The target is an MmcQ/YjbR family DNA-binding protein from Rhodobacterales: MTQALEDHAGSLPGAWMVVQWMGAHVFKVGPGQKAKVFAIFADKTGRVTLKCKDAETAAFLIEIGAAEKAPHLPRGGWAAFSLKDVDEADLKERIETSYDAVRATLTKAAQADIPAR

The starting binder is an antibody Fv: VH: QVQLVQSGAEVKKPGASVKVSCKGSGYTFNVGFIHWVRQAPGQRLEWIGEIFIPNGTKKYNQKFKGRVTLTVDISASTAYMELSSLRSEDTAVYYCARPSDNDIFDDGFHIWGQGTLVTVSS VL: DVVMTQSPLSLPVTPGEPASISCRSSQSLLDGDGYTDLNWYLQKPGQSPQLLIYGGSNRASGVPDRFSGSGSGTDFTLKISRVEAEDVGVYYCMQDDDYPFTFGQGTKVEIK

Co-folded model of the target and the binder:
């Protein structure tokens, strides 16, 4: 079910996973403590929370009902996607979009240590 | 209650090694990072390195590279810092510390061990 | 390495009065999503450091609201609106923007 999506997230350069937030699988990119979250898999909700390319895109997807608001992420640009209702290929692309957007917010030094994809 | 409890004071001779332990309690130990920080008498705090508990991935301050080894024993809920080839300037209080697990955007060291005095004297 | 410079290094205070501590970094601590990688710690006499402020301005749990952090870029300030006797100790700023993480020299606050 979600294993293929998690495997895809973990395969991205510099990506790694930690269990946080009472059992969520939290995927980060970057080294050590400076790494940033790009995907949150929460079995309790049946959703994956991902960053969109910009806040307007996230707001549009939520408005049309293609995604839901991501609680606890006040900076905007994040949306929660249904693991059962969204096609796996589309979720893989959205995972890649989130990864790219988050990687771009790392410091120059941190980005230099991560292979391009 | 979240705690980090460190091993007791050590007295060492130059050239020896020391291994300081840091036992966690009151939380799930197998998440997040343990950092090590030292403070020599009258000096500022100095970051030694970090270890990611789940997989043992480490980063070291290059000042200590080659002399410091960070490890974890998950079954004992304990992190270790070993410093080799000790010199008199390594005399300091050594702390373990960690971020909170409650906020994924929170960088600060919320929890500190009580400190371990390591004295290096001839 | 990022150099963190505090001033003053010694700060005698009278209880009930405000206090202010400055911290300057040798490079900007603002990351790409606007988060400031600057933390403040208090080390009371005989104790381990304790976190006061993280992310430039966020108070850690249990820290009184008389403590506030401000600033961005390279210049940061910790303020104590009304100093209490229990606030004595050494205050350190720390950056966790770039490895190795580095601390300021410390500001010793004491009652005159």

Binder residues are marked HC (heavy chain) or LC (light chain) and numbered sequentially along each chain, not by an antibody scheme. Unmarked residues belong to the target. All structures and binding outcomes here are computed, not measured.

The site includes a strand running from W16 to W21, a loop bearing G32, Q33 and K34, a second loop from H72 to R75, and a patch around T105 and T107. It mixes aromatic surface with positive charge from K28, K34, K36 and R75. Each step mutates the working design, meaning the best one so far.

## Step 1: HC F33H, HC F52W

The predicted effect of HC F33H with HC F52W on affinity is detrimental. In the starting design, HC F33 lies against W16, G32 and Q33, while HC F52 covers W16 and V18. The variant cannot be placed reliably on the target, so its contacts offer no explanation. Both mutations are dropped.

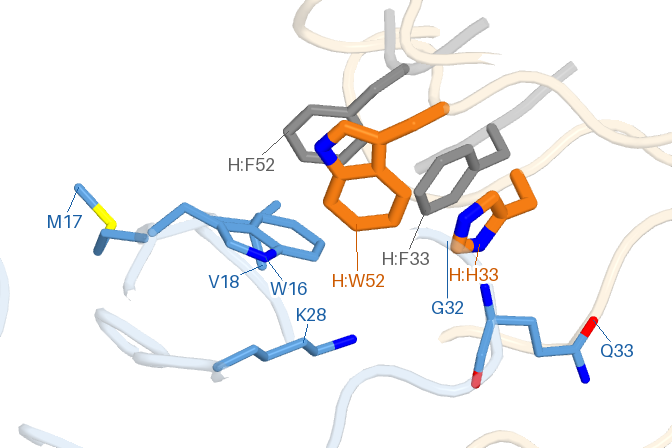
HC F33H and HC F52W near W16, V18, G32 and Q33, with old side chains in gray, new ones in orange and target residues in blue. Dashes in these pictures mark polar contacts in a single prediction; only those that persist from model to model count as bonds in the text.

## Step 2: LC D31W, LC Y99T

LC D31W with LC Y99T leaves the modelled hold on the target looser. LC D31 forms a salt bridge with K36, and LC Y99 hydrogen-bonds to the Q33 backbone while resting on K34. Losing the charge or the ring could be costly, but the variant's placement is too uncertain to tell. The starting design stays.

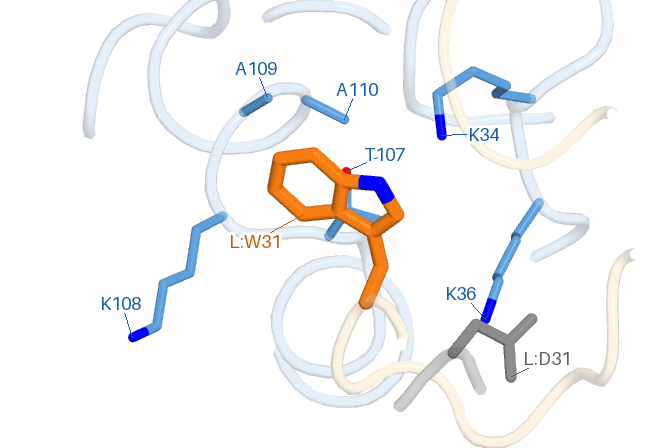
LC D31W near K34, K36 and T107, with the variant laid onto the earlier design's pose.

## Step 3: LC D97F

With LC D97F, the complex is predicted to form more readily. The aspartate only grazes K34 and T107, whereas the phenylalanine settles against T107, probably gaining nonpolar contact. Elsewhere, HC D107 meets Q33 and LC D33 loses its salt bridge to R75. The mutation enters the working design.

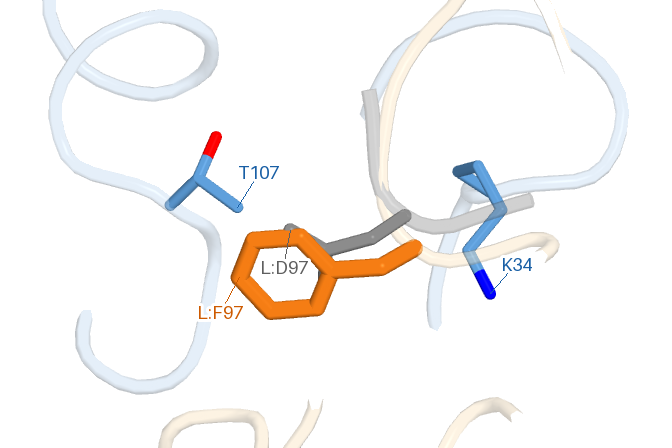
LC D97F beside K34 and T107.

## Step 4: HC V31E, HC F52H, HC N102S

Predicted binding with HC V31E, HC F52H and HC N102S improves. HC V31 hardly reaches V19, but the longer glutamate lies along Q20. The histidine keeps a ring on W16 and V18, and HC position 102 still only skims W21. HC E50 and HC P99 also close in on Q33. All three mutations carry forward, with no way to divide the credit.

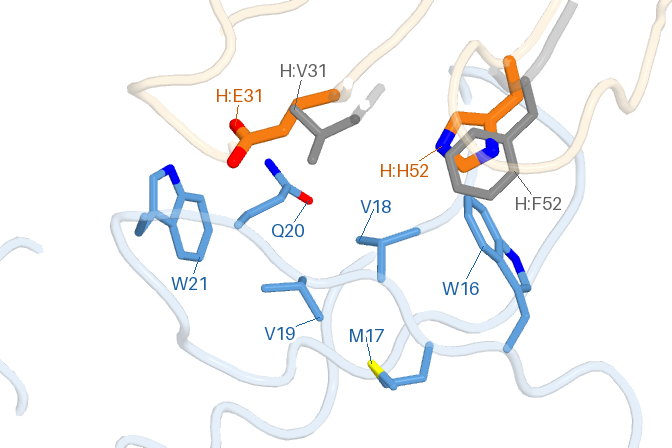
HC F52H and HC V31E near W16, V18, V19 and Q20.

## Step 5: HC S102D, LC Y35L

The computed effect of HC S102D with LC Y35L is neutral. HC position 102 remains at the edge of W21, and the leucine leans on R75 as the tyrosine does, suggesting that this contact needs no aromatic ring. Neither is kept.

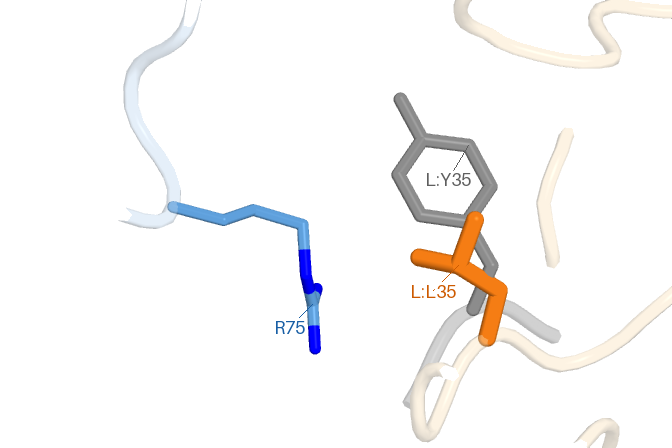
LC Y35L beside R75.

## Step 6: HC D103S, HC D106E, HC D107Y

Relative to the working design, HC D103S, HC D106E and HC D107Y give a binder predicted to be equivalent. The serine gains only glancing contact with W21 and H72, and neither acid at HC position 106 engages the target steadily. HC Y107 merely brushes Q33, giving up the aspartate's hydrogen bond there and its salt bridge to K34. Those bonds seem dispensable or offset. The working design is unchanged.

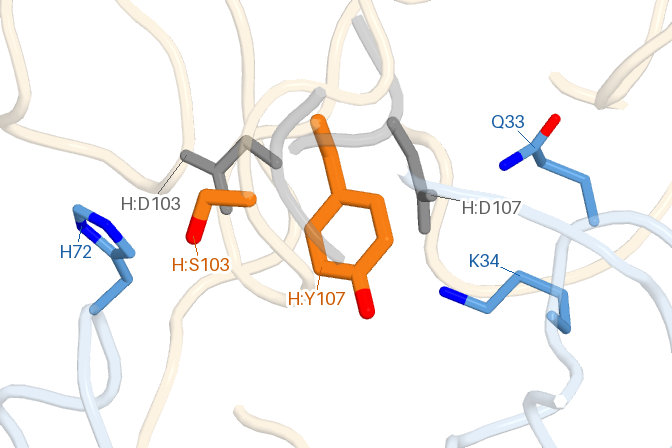
HC D107Y and HC D103S near Q33, K34 and H72.

## Step 7: LC Y35L, LC Y99F

The expected effect of LC Y35L with LC Y99F on affinity is detrimental. The leucine again stays on R75. LC F99 touches P31 and K34 but lacks the hydroxyl, and the hydrogen bond to the Q33 backbone disappears. Since LC Y35L is tolerated in step 5, that lost bond is the likelier cause, although LC Y99F is not tested alone. Both are dropped.

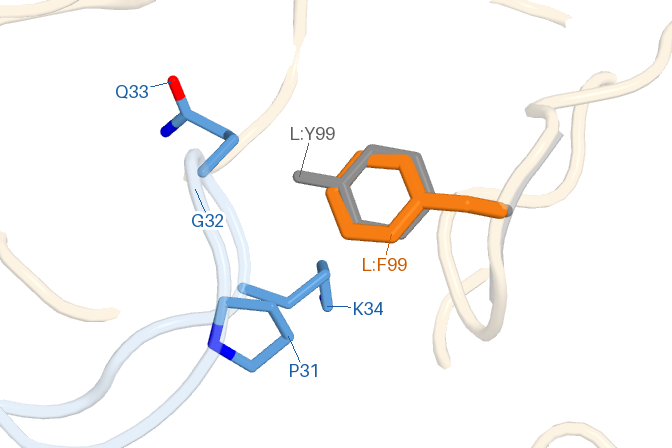
LC Y99F beside P31, G32, Q33 and K34.

## Step 8: HC H52F, HC S100D, LC D37N

HC H52F, HC S100D and LC D37N loosen the predicted hold. Either ring at HC position 52 covers W16 and V18, and HC position 100 has no lasting contact before or after. LC D37N reduces a salt bridge with K34 to a hydrogen bond, a plausible cost on this basic surface. However, HC E31 also leaves Q20 and LC D33 loses a salt bridge to K51, so the cause remains open. None is kept.

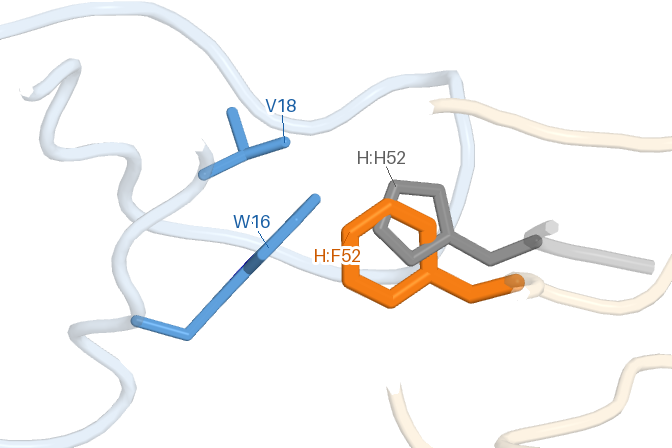
HC H52F beside W16 and V18.

## Step 9: HC S100D, HC D101T

With HC S100D and HC D101T, the modelled complex forms about as readily as before. HC position 100 still has no steady partner. HC T101 keeps the backbone hydrogen bond to W21 and adds one to Q20, while HC P99 withdraws from Q33 and LC D33 from K51. Gains and losses may cancel, and the pair is not adopted.

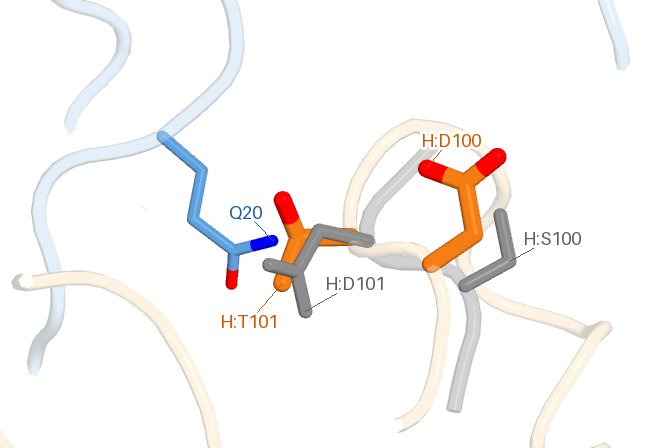
HC D101T and HC S100D near Q20.

## Step 10: HC F105Y, HC D106E

Computed binding with HC F105Y and HC D106E improves. HC F105 only skirts L73 and W78, whereas the tyrosine lies across L73, P74 and R75 and hydrogen-bonds to W78. HC position 106 remains unengaged. The gain comes despite HC D107 losing its bonds to Q33 and K34. The contacts point to the tyrosine without isolating it, and both mutations carry forward.

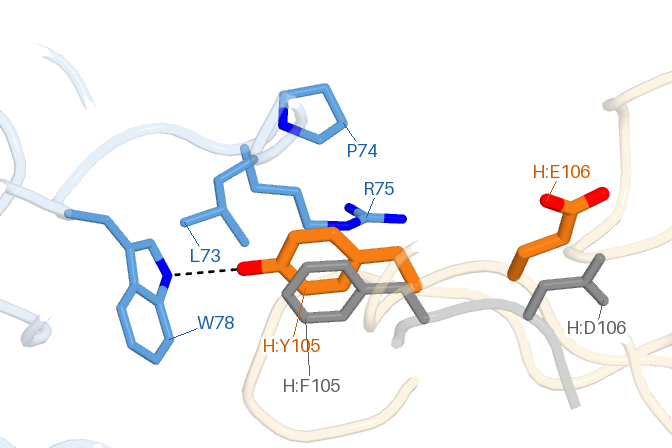
HC F105Y and HC D106E with L73, P74, R75 and W78.

## Step 11: HC S100D, HC D101T

On this working design, the predicted effect of HC S100D with HC D101T is favorable. Locally little changes: HC position 100 makes no stable contact, and HC position 101 keeps its backbone bond to W21. Further along the loop, HC D103 meets H72, and HC E106 gains a salt bridge to K28 and a hydrogen bond to Q33, while HC Y105 loses its bond to W78.

The same pair is neutral in step 9, so its value appears to depend on the step 10 mutations, perhaps through a change in loop shape. Both are kept.

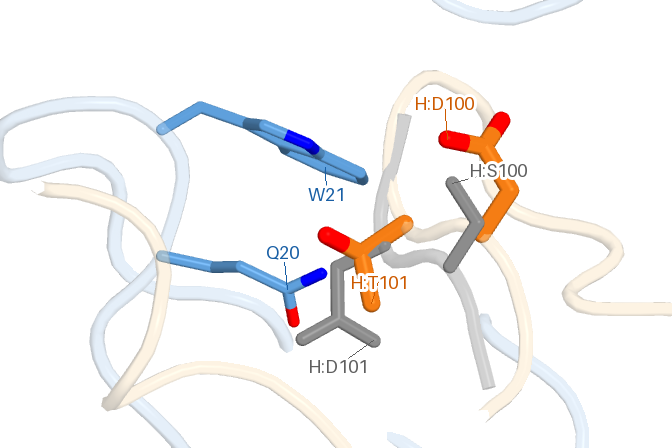
HC D101T and HC S100D near Q20 and W21.

## Step 12: HC F33L, HC E106Q

HC F33L with HC E106Q makes the Fv a far poorer predicted binder. The leucine retains contact with G32 and Q33. The glutamine, similar in size to glutamate but uncharged, loses the K28 salt bridge and the hydrogen bonds to Q20 and Q33. That suggests the charge matters, though the missing ring may contribute, and contacts with V18 and H72 also slip. Both are dropped.

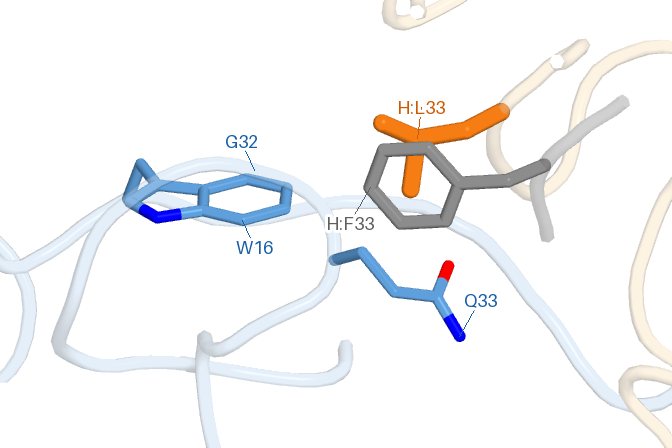
HC F33L near W16, G32 and Q33.

## Step 13: LC D33G, LC D37G

The expected effect of LC D33G with LC D37G on affinity is strongly detrimental. LC D33 pairs with K36 and rests on T105, and LC D37 pairs with K34. The glycines leave only a faint touch on T105. Losing both salt bridges is the likely cause, possibly compounded by a floppier loop. The aspartates stay.

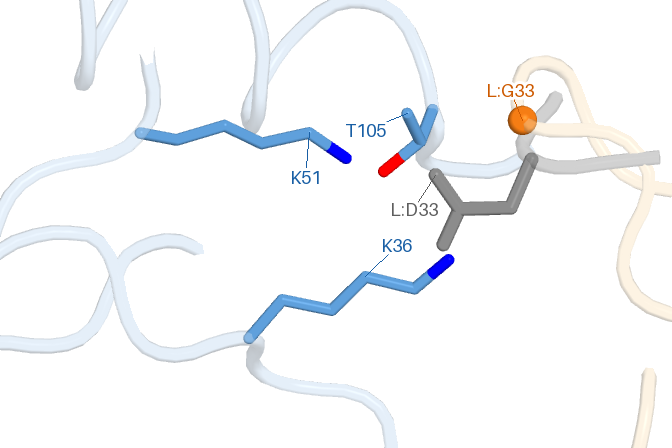
LC D33G near K36, K51 and T105.

## Step 14: HC D107Y

HC D107Y leaves the modelled hold about as it is. The aspartate now pairs with R75, while the tyrosine finds no steady partner. LC D33 gains a backbone hydrogen bond to R75 but leaves T105, and HC D103 leaves H72. As in step 6, the charge at HC position 107 looks dispensable. The mutation is not adopted.

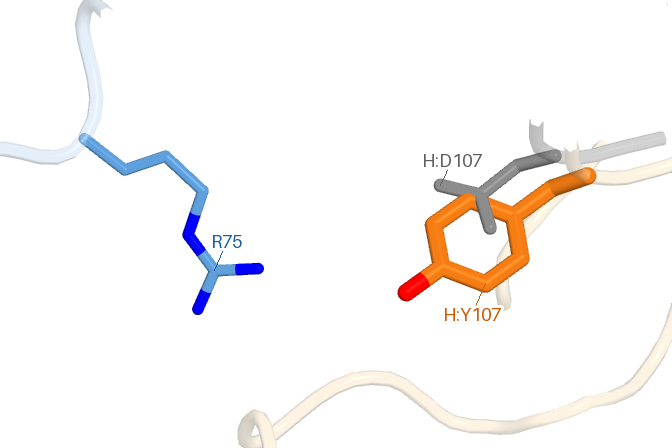
HC D107Y near R75.

## Step 15: HC F33Y, HC E106P, LC D98G

With HC F33Y, HC E106P and LC D98G, the complex is predicted to form less readily. The tyrosine adds a hydrogen bond to the G32 backbone, and the glycine gives up only a marginal contact with A109. The proline forfeits the bonds to Q20, K28 and Q33 and may bend the loop, as its neighbors lose contacts with H72, P74 and R75. This echoes step 12, but both steps also alter HC F33. None is kept.

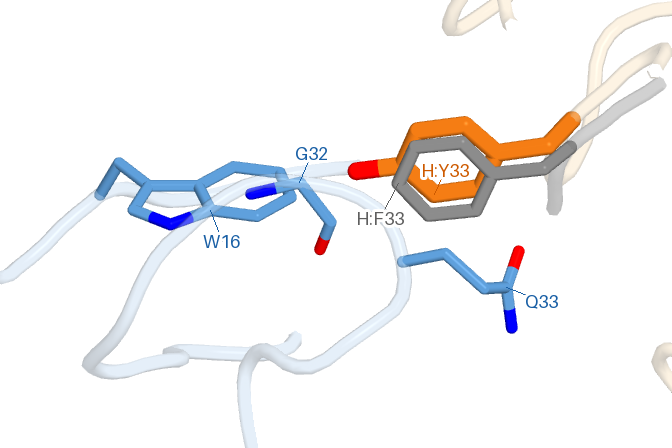
HC F33Y near W16, G32 and Q33.

## Step 16: HC D103Y

Predicted binding with HC D103Y worsens. The aspartate sits against H72 and P74, while the tyrosine leaves both and scarcely reaches W21. HC E106 now bonds to Q33 through backbone instead, and HC D107 loses R75. The bulky ring probably fits poorly here and displaces the loop. The mutation is dropped.

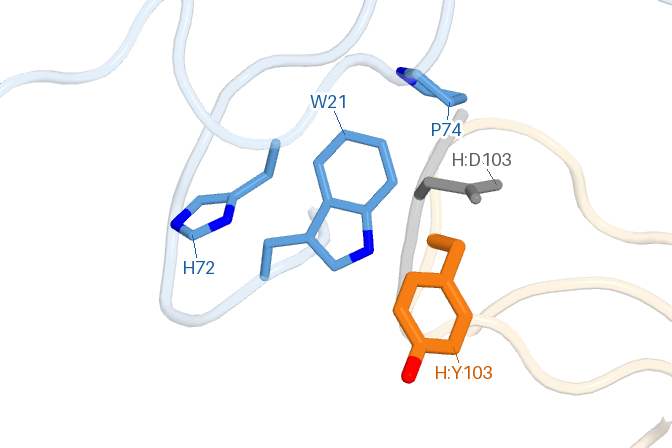
HC D103Y near W21, H72 and P74.

## The final design

The best design is the one from step 11: VH: QVQLVQSGAEVKKPGASVKVSCKGSGYTFNEGFIHWVRQAPGQRLEWIGEIHIPNGTKKYNQKFKGRVTLTVDISASTAYMELSSLRSEDTAVYYCARPDTSDIYEDGFHIWGQGTLVTVSS VL: DVVMTQSPLSLPVTPGEPASISCRSSQSLLDGDGYTDLNWYLQKPGQSPQLLIYGGSNRASGVPDRFSGSGSGTDFTLKISRVEAEDVGVYYCMQDFDYPFTFGQGTKVEIK

It carries LC D97F and the HC mutations V31E, F52H, S100D, D101T, N102S, F105Y and D106E. It is predicted to bind far better than the start, and its interface is modelled with confidence.

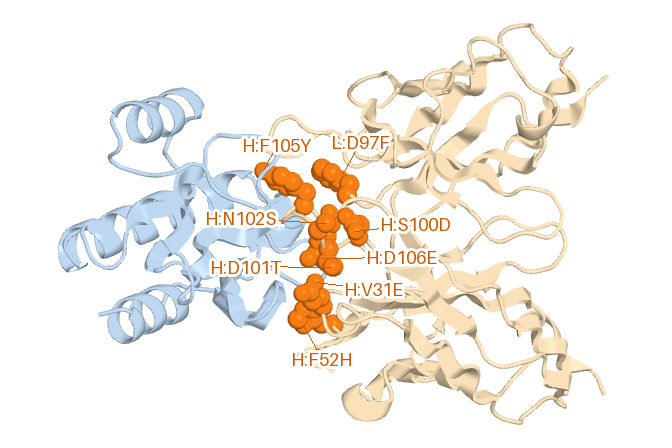
The whole final complex, with the target in pale blue, the binder in pale orange and side chains that differ from the start as orange spheres.

## What this target wants

The predictions favor acidic side chains facing the target's lysines: HC E106 at K28, LC D37 at K34, and LC D31 and LC D33 at K36. Every variant that removes one of these charges fares worse, though always alongside other mutations. Not every salt bridge counts, since HC D107 can be replaced without predicted cost.

They also favor rings in particular places. LC F97 on T107 is the one gain isolated by a single mutation. Combined mutations support a tyrosine at HC position 105 against P74 and R75, and another at LC position 99 to bond with the Q33 backbone. HC F33, HC H35, HC E50 and LC F101 surround Q33, HC E31 and HC H52 cover the strand, and HC I104, never mutated, lies among W21, V37, L73 and W78.

The predictions argue against neutralizing the lysine-facing acids, removing the hydroxyl of LC Y99, or putting a bulky ring at HC position 103. They favor treating HC positions 100 to 106 as a unit, because mutations that are neutral in one version of this loop can help in another.